Q: What surface does this nanobody cover on its target, bacterial phosphoribosyl-ATP pyrophosphatase?

A: A mostly helical face with a short stretch of loop, carrying acidic, basic and hydrophobic side chains. The structures and outcomes here are all computed, and only experiments could confirm them.

Q: The target sequence is: MSDILDRLAEILEARKQASPDASYVARLYAKGTDAILKKIGEEATETVMAAKDDQAEKIIYEVADLWFHTLVLLAHKGLKPADVLEELARREGLSGLTEKANRQGGST

The starting nanobody is: QLQLVESGGGLVQAGGSMRLSCAASRNIHGYVMGWHRQAPGKQRELVAKIDHRDPEYADSVKGRFTISRDNTKNTVYLQMNSLKVEDTAVYYCAAENMLADAVYWGQGTQVTVSS

With each chain numbered sequentially, rather than by an antibody scheme, which parts meet?

A: CDR1 reaches the target's Y24, Y61 and D65. CDR2 faces a charged patch that includes K38, K39, E42 and E46, while CDR3 lies against L8, R15, Y24 and F68.

Q: The first candidate has M98Y in CDR3. How does it rank?

A: About the same as the start, so it is not kept. Methionine and tyrosine both rest against the target's Y24 and F68, and the aromatic ring brings no evident advantage.

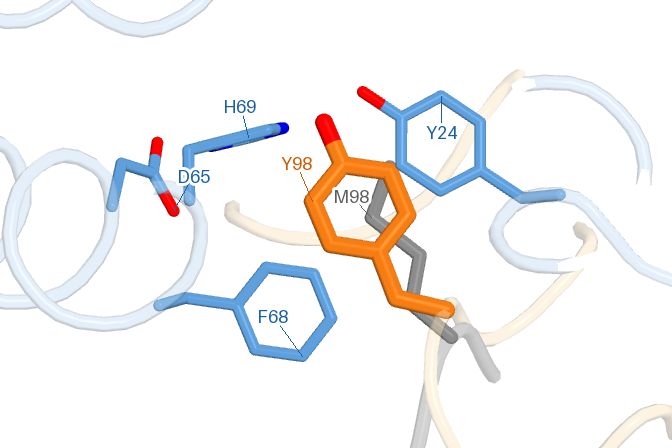
M98Y near Y24, D65, F68 and H69, with the old side chain gray, the new one orange and target residues blue. Here and below, any dashes link polar atoms that lie close in one sampled model; the text goes by what most predictions agree on, which may be fewer bonds.

Q: What about K49E, in CDR2?

A: It ranks worse. The binder's K49 sits near the target's R27, another positive charge, so reversing it might seem helpful. But this candidate has no reliably modelled arrangement, and contacts cannot explain the result.

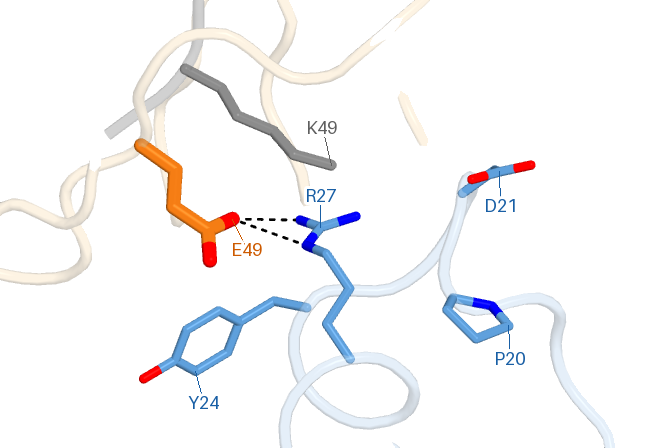
K49E with the target's P20, D21, Y24 and R27.

Q: And H29F together with V32Y, both in CDR1?

A: The pair ranks worse than the start. Originally, H29 lies against the target's Y61 and D65 and hydrogen bonds to D65, while V32 touches the target's Y24. The new placements are uncertain. Phenylalanine cannot make that hydrogen bond and tyrosine may be too bulky, but neither can be singled out.

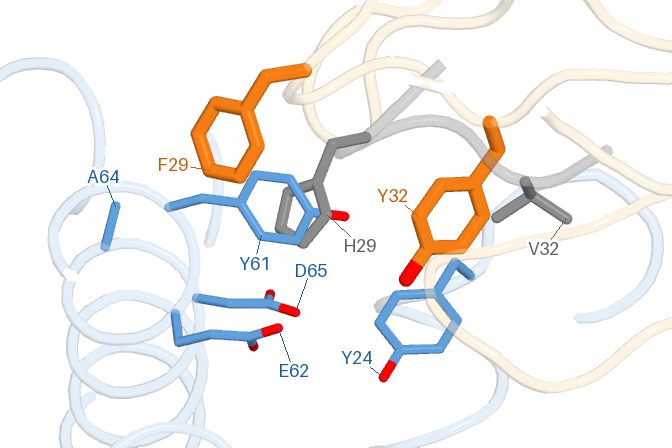
H29F and V32Y with the target's Y24, Y61, E62, A64 and D65.

Q: What happens when R53G removes a CDR2 side chain?

A: The ranking hardly moves. R53 forms salt bridges with the target's E42 and E46 but also sits near its positive K39. Glycine makes no lasting contact. Elsewhere, the binder's H52 gains a hydrogen bond to E62, and its D54 loses a salt bridge to K39. Gains and losses may cancel, and the start remains the best design so far.

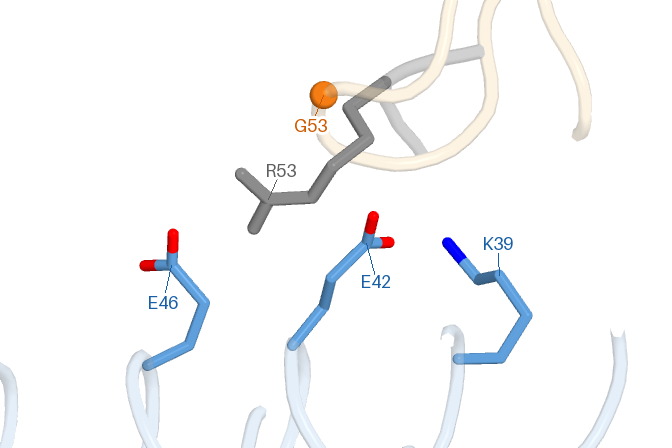
R53G with the target's K39, E42 and E46.

Q: How does K49Y fare?

A: It ranks level with the start and is set aside. Tyrosine removes the like-charge pairing with the target's R27 and lies against both R27 and Y24. The binder's E96 also gains contact with Y24, but its D51 loses that contact and its L99 loses a backbone hydrogen bond to R15, which may offset the benefit.

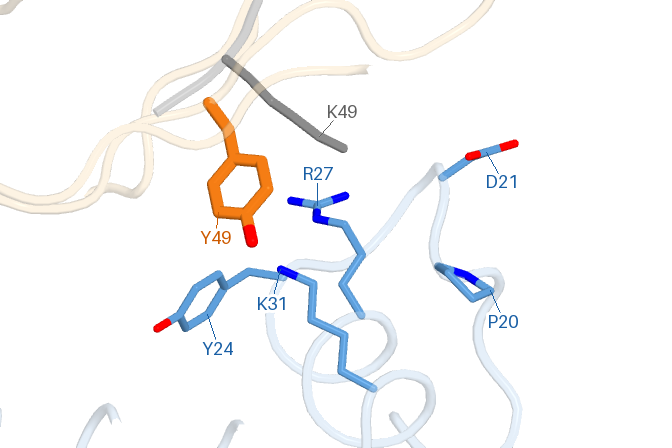
K49Y with the target's P20, D21, Y24, R27 and K31.

Q: What does L99I do in CDR3?

A: It ranks better and becomes the best design so far. Isoleucine keeps leucine's contacts with the target's L8 and F68 and the backbone hydrogen bond to R15, and it also reaches I11. Its branching probably fits this hydrophobic patch more closely. Elsewhere, the binder's M98 loses contact with F68, and its R53 loses both the E42 salt bridge and its closeness to K39.

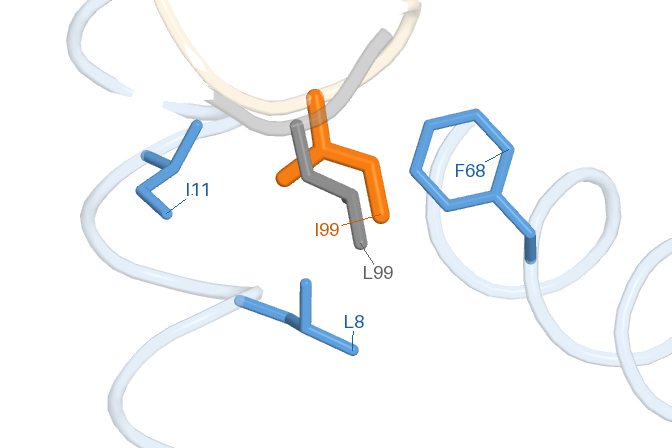
L99I with the target's L8, I11 and F68.

Q: With I99 in place, what about E96Q in the same loop?

A: This ranks better and is carried forward. Glutamate makes a salt bridge with the target's R27 and a hydrogen bond to the Y24 backbone, whereas glutamine bonds to the A22 backbone. The binder's E56 now pairs with R27, its D101 bonds to S23, and its R53 touches E42. A neutral amide may let the surrounding polar groups find better partners.

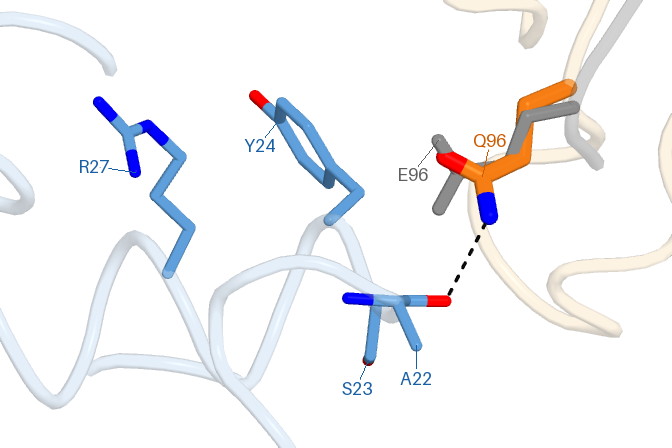
E96Q with the target's A22, S23, Y24 and R27.

Q: How does a candidate with V32T in CDR1 and D51N in CDR2 compare?

A: It ranks far worse. Both original residues lie against the target's Y24, and D51 also forms a salt bridge with the target's K39. Neither replacement can be placed with confidence. Losing the charge, adding polarity beside the aromatic ring, or both could be responsible.

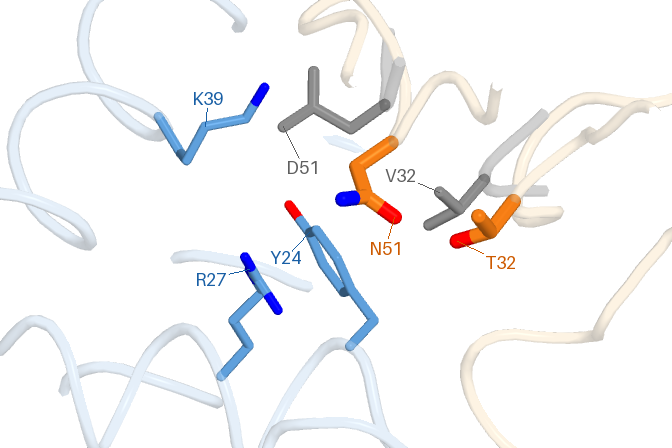
V32T and D51N with the target's Y24, R27 and K39.

Q: And D54K, in CDR2?

A: That ranks far worse than the best design so far. D54 forms salt bridges with the target's K38 and K39, despite lying near its E42. The model leaves the new arrangement unresolved, but lysine would plausibly turn those attractions into repulsion.

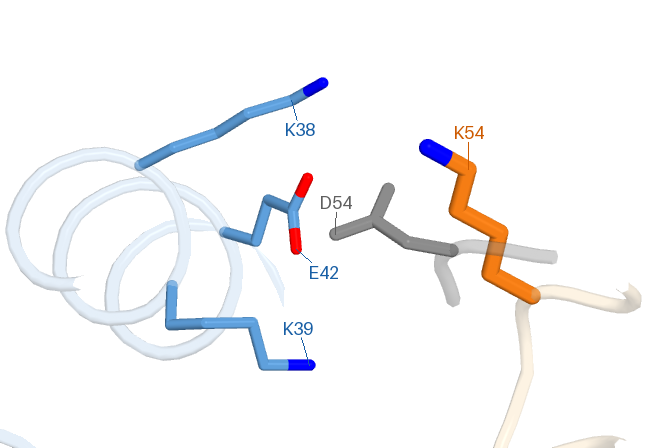
D54K with the target's K38, K39 and E42.

Q: What comes of combining R53L in CDR2 with A100T in CDR3?

A: The candidate ranks better, and both substitutions are kept. Arginine touches the target's E42 and forms a salt bridge with E46. Leucine gives up that bridge but lies against both glutamates, presumably along their carbon chains. Binder position 100 only grazes the target's R15, as either alanine or threonine. The contacts point toward leucine, but neither substitution is assessed alone.

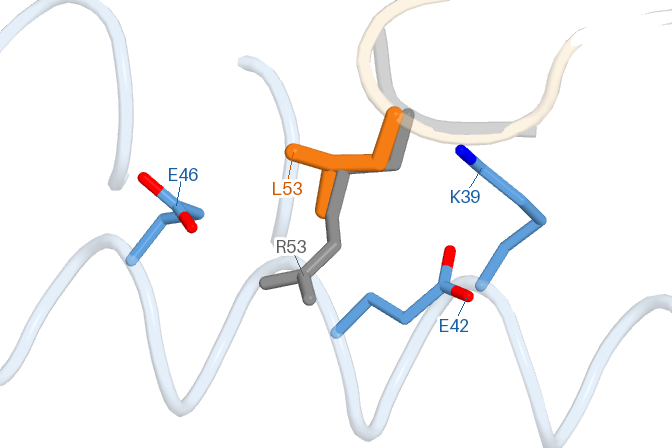
R53L with the target's K39, E42 and E46.

Q: From there, what about H52T in CDR2 with M98Y?

A: Together they rank worse. Threonine keeps histidine's hydrogen bond to the target's E43 but loses its packing against E43 and E46. The binder's L53 also loses E46, and its D54 loses the K39 salt bridge. In return, Y98 touches the target's F68 as well as Y24, and the binder's H29 bonds to E62. Since M98Y alone is neutral in the starting design, suspicion falls on H52T, though the backgrounds differ.

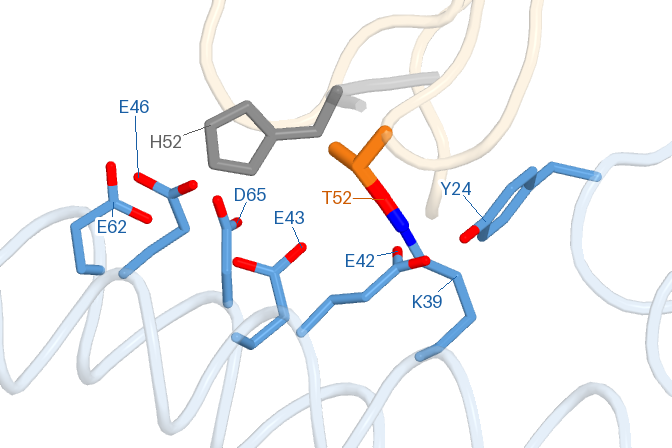
H52T with the target's Y24, K39, E42, E43, E46, E62 and D65.

Q: How does M98R do?

A: It ranks worse. Arginine keeps methionine's contact with the target's Y24 and adds a salt bridge to D65, but comes close to the positive K39. The binder's H52 loses its hold on E43, and its L53 loses E42. These costs seem to outweigh new hydrogen bonds from the binder's H29, D51 and H52.

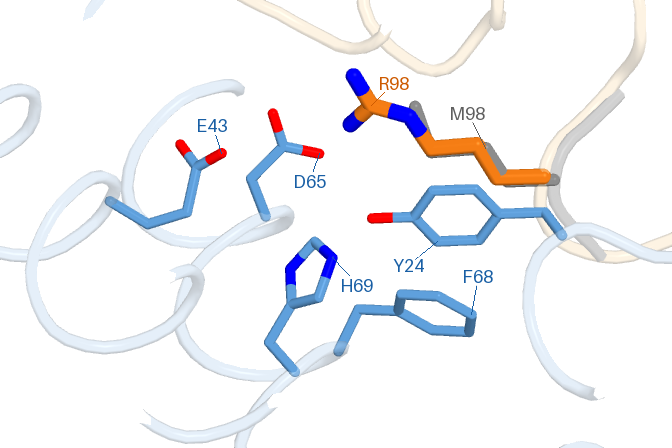
M98R with the target's Y24, E43, D65, F68 and H69.

Q: And if H52R accompanies M98R?

A: This too ranks worse than the best design so far. R52 trades histidine's hydrogen bond for salt bridges with the target's E43, E62 and D65, and R98 again pairs with D65. Yet both arginines sit near the target's K39, and the binder's L53 loses E42. Crowded positive charge may cost more than the bridges return.

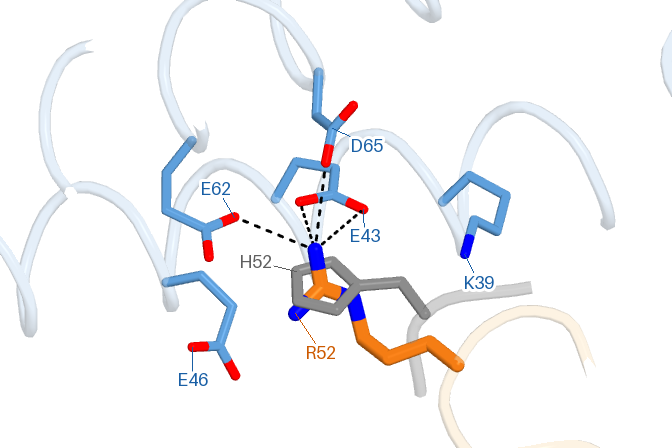
H52R with the target's K39, E43, E46, E62 and D65.

Q: What is the effect of D54N?

A: The ranking is essentially unchanged, so aspartate stays. Asparagine replaces the salt bridges to the target's K38 and K39 with hydrogen bonds to K38 and E42, and the binder's H29 gains one to E62. Relief from repulsion by E42 may help balance the lost attraction.

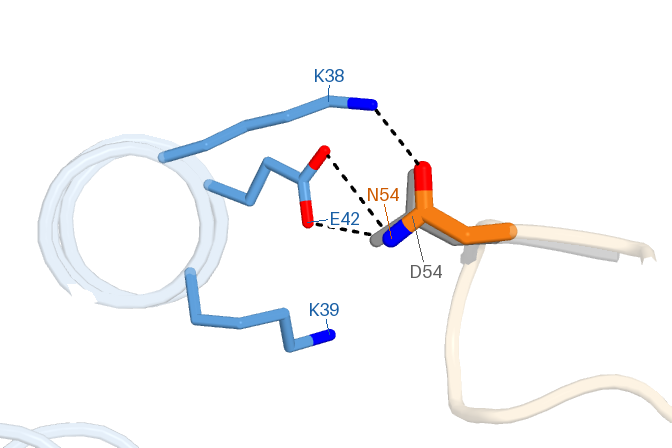
D54N with the target's K38, K39 and E42.

Q: Where does H52Y land?

A: It ranks worse. Histidine hydrogen bonds to the target's E43 and nestles against E43 and E46, while tyrosine only brushes K39 and E43. The binder's L53 loses E46 as well, although its H29 gains a bond to E62. The larger ring probably fits this site poorly.

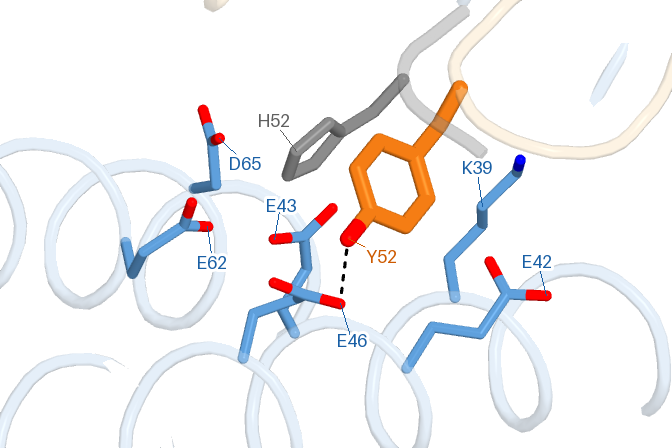
H52Y with the target's K39, E42, E43, E46, E62 and D65.

Q: What about D101P, in CDR3?

A: Proline ranks worse. Aspartate forms a salt bridge with the target's R15 and hydrogen bonds to S23 and the Y24 backbone. Proline has no charged or polar side-chain group to replace these, and makes only glancing contact with R15.

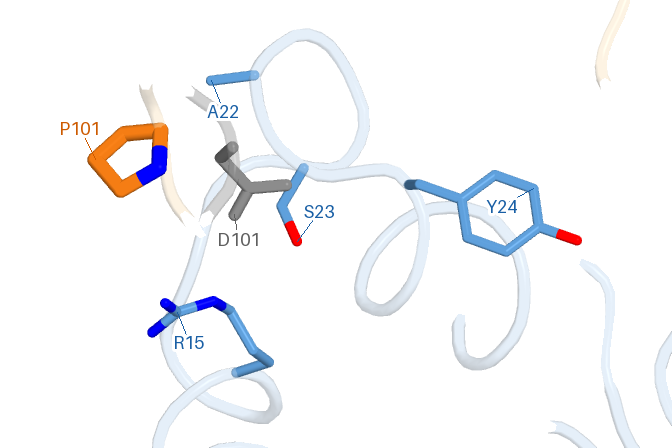
D101P with the target's R15, A22, S23 and Y24.

Q: Which design is best overall?

A: The one carrying R53L, E96Q, L99I and A100T. It ranks far better than the start, and its interface is predicted with confidence. Its sequence is: QLQLVESGGGLVQAGGSMRLSCAASRNIHGYVMGWHRQAPGKQRELVAKIDHLDPEYADSVKGRFTISRDNTKNTVYLQMNSLKVEDTAVYYCAAQNMITDAVYWGQGTQVTVSS

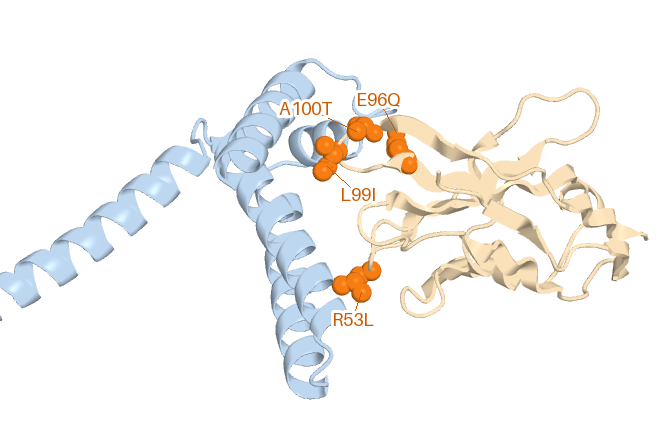
The whole final complex, with the target pale blue, the binder pale orange and side chains that differ from the start as orange spheres.

Q: So what does this target want from a binder?

A: In CDR3, the predictions favor isoleucine at 99 against the target's L8, I11 and F68, neutral glutamine at 96 beside the target's loop, and aspartate at 101 facing R15 and S23. Position 98 accepts methionine or, in the starting design, tyrosine against Y24.

In CDR2, they favor histidine at 52 against the target's E43 and E46, leucine at 53 (assessed only with T100), and aspartate or asparagine at 54. They also support retaining the binder's H29, V32 and D51, although that evidence comes from paired substitutions. The binder's N27 and E56 add modelled polar contacts but are never varied.

The predictions argue against glutamate at 49, tyrosine at 52, proline at 101 and, especially, added positive charge near the target's K39, even where it brings new salt bridges.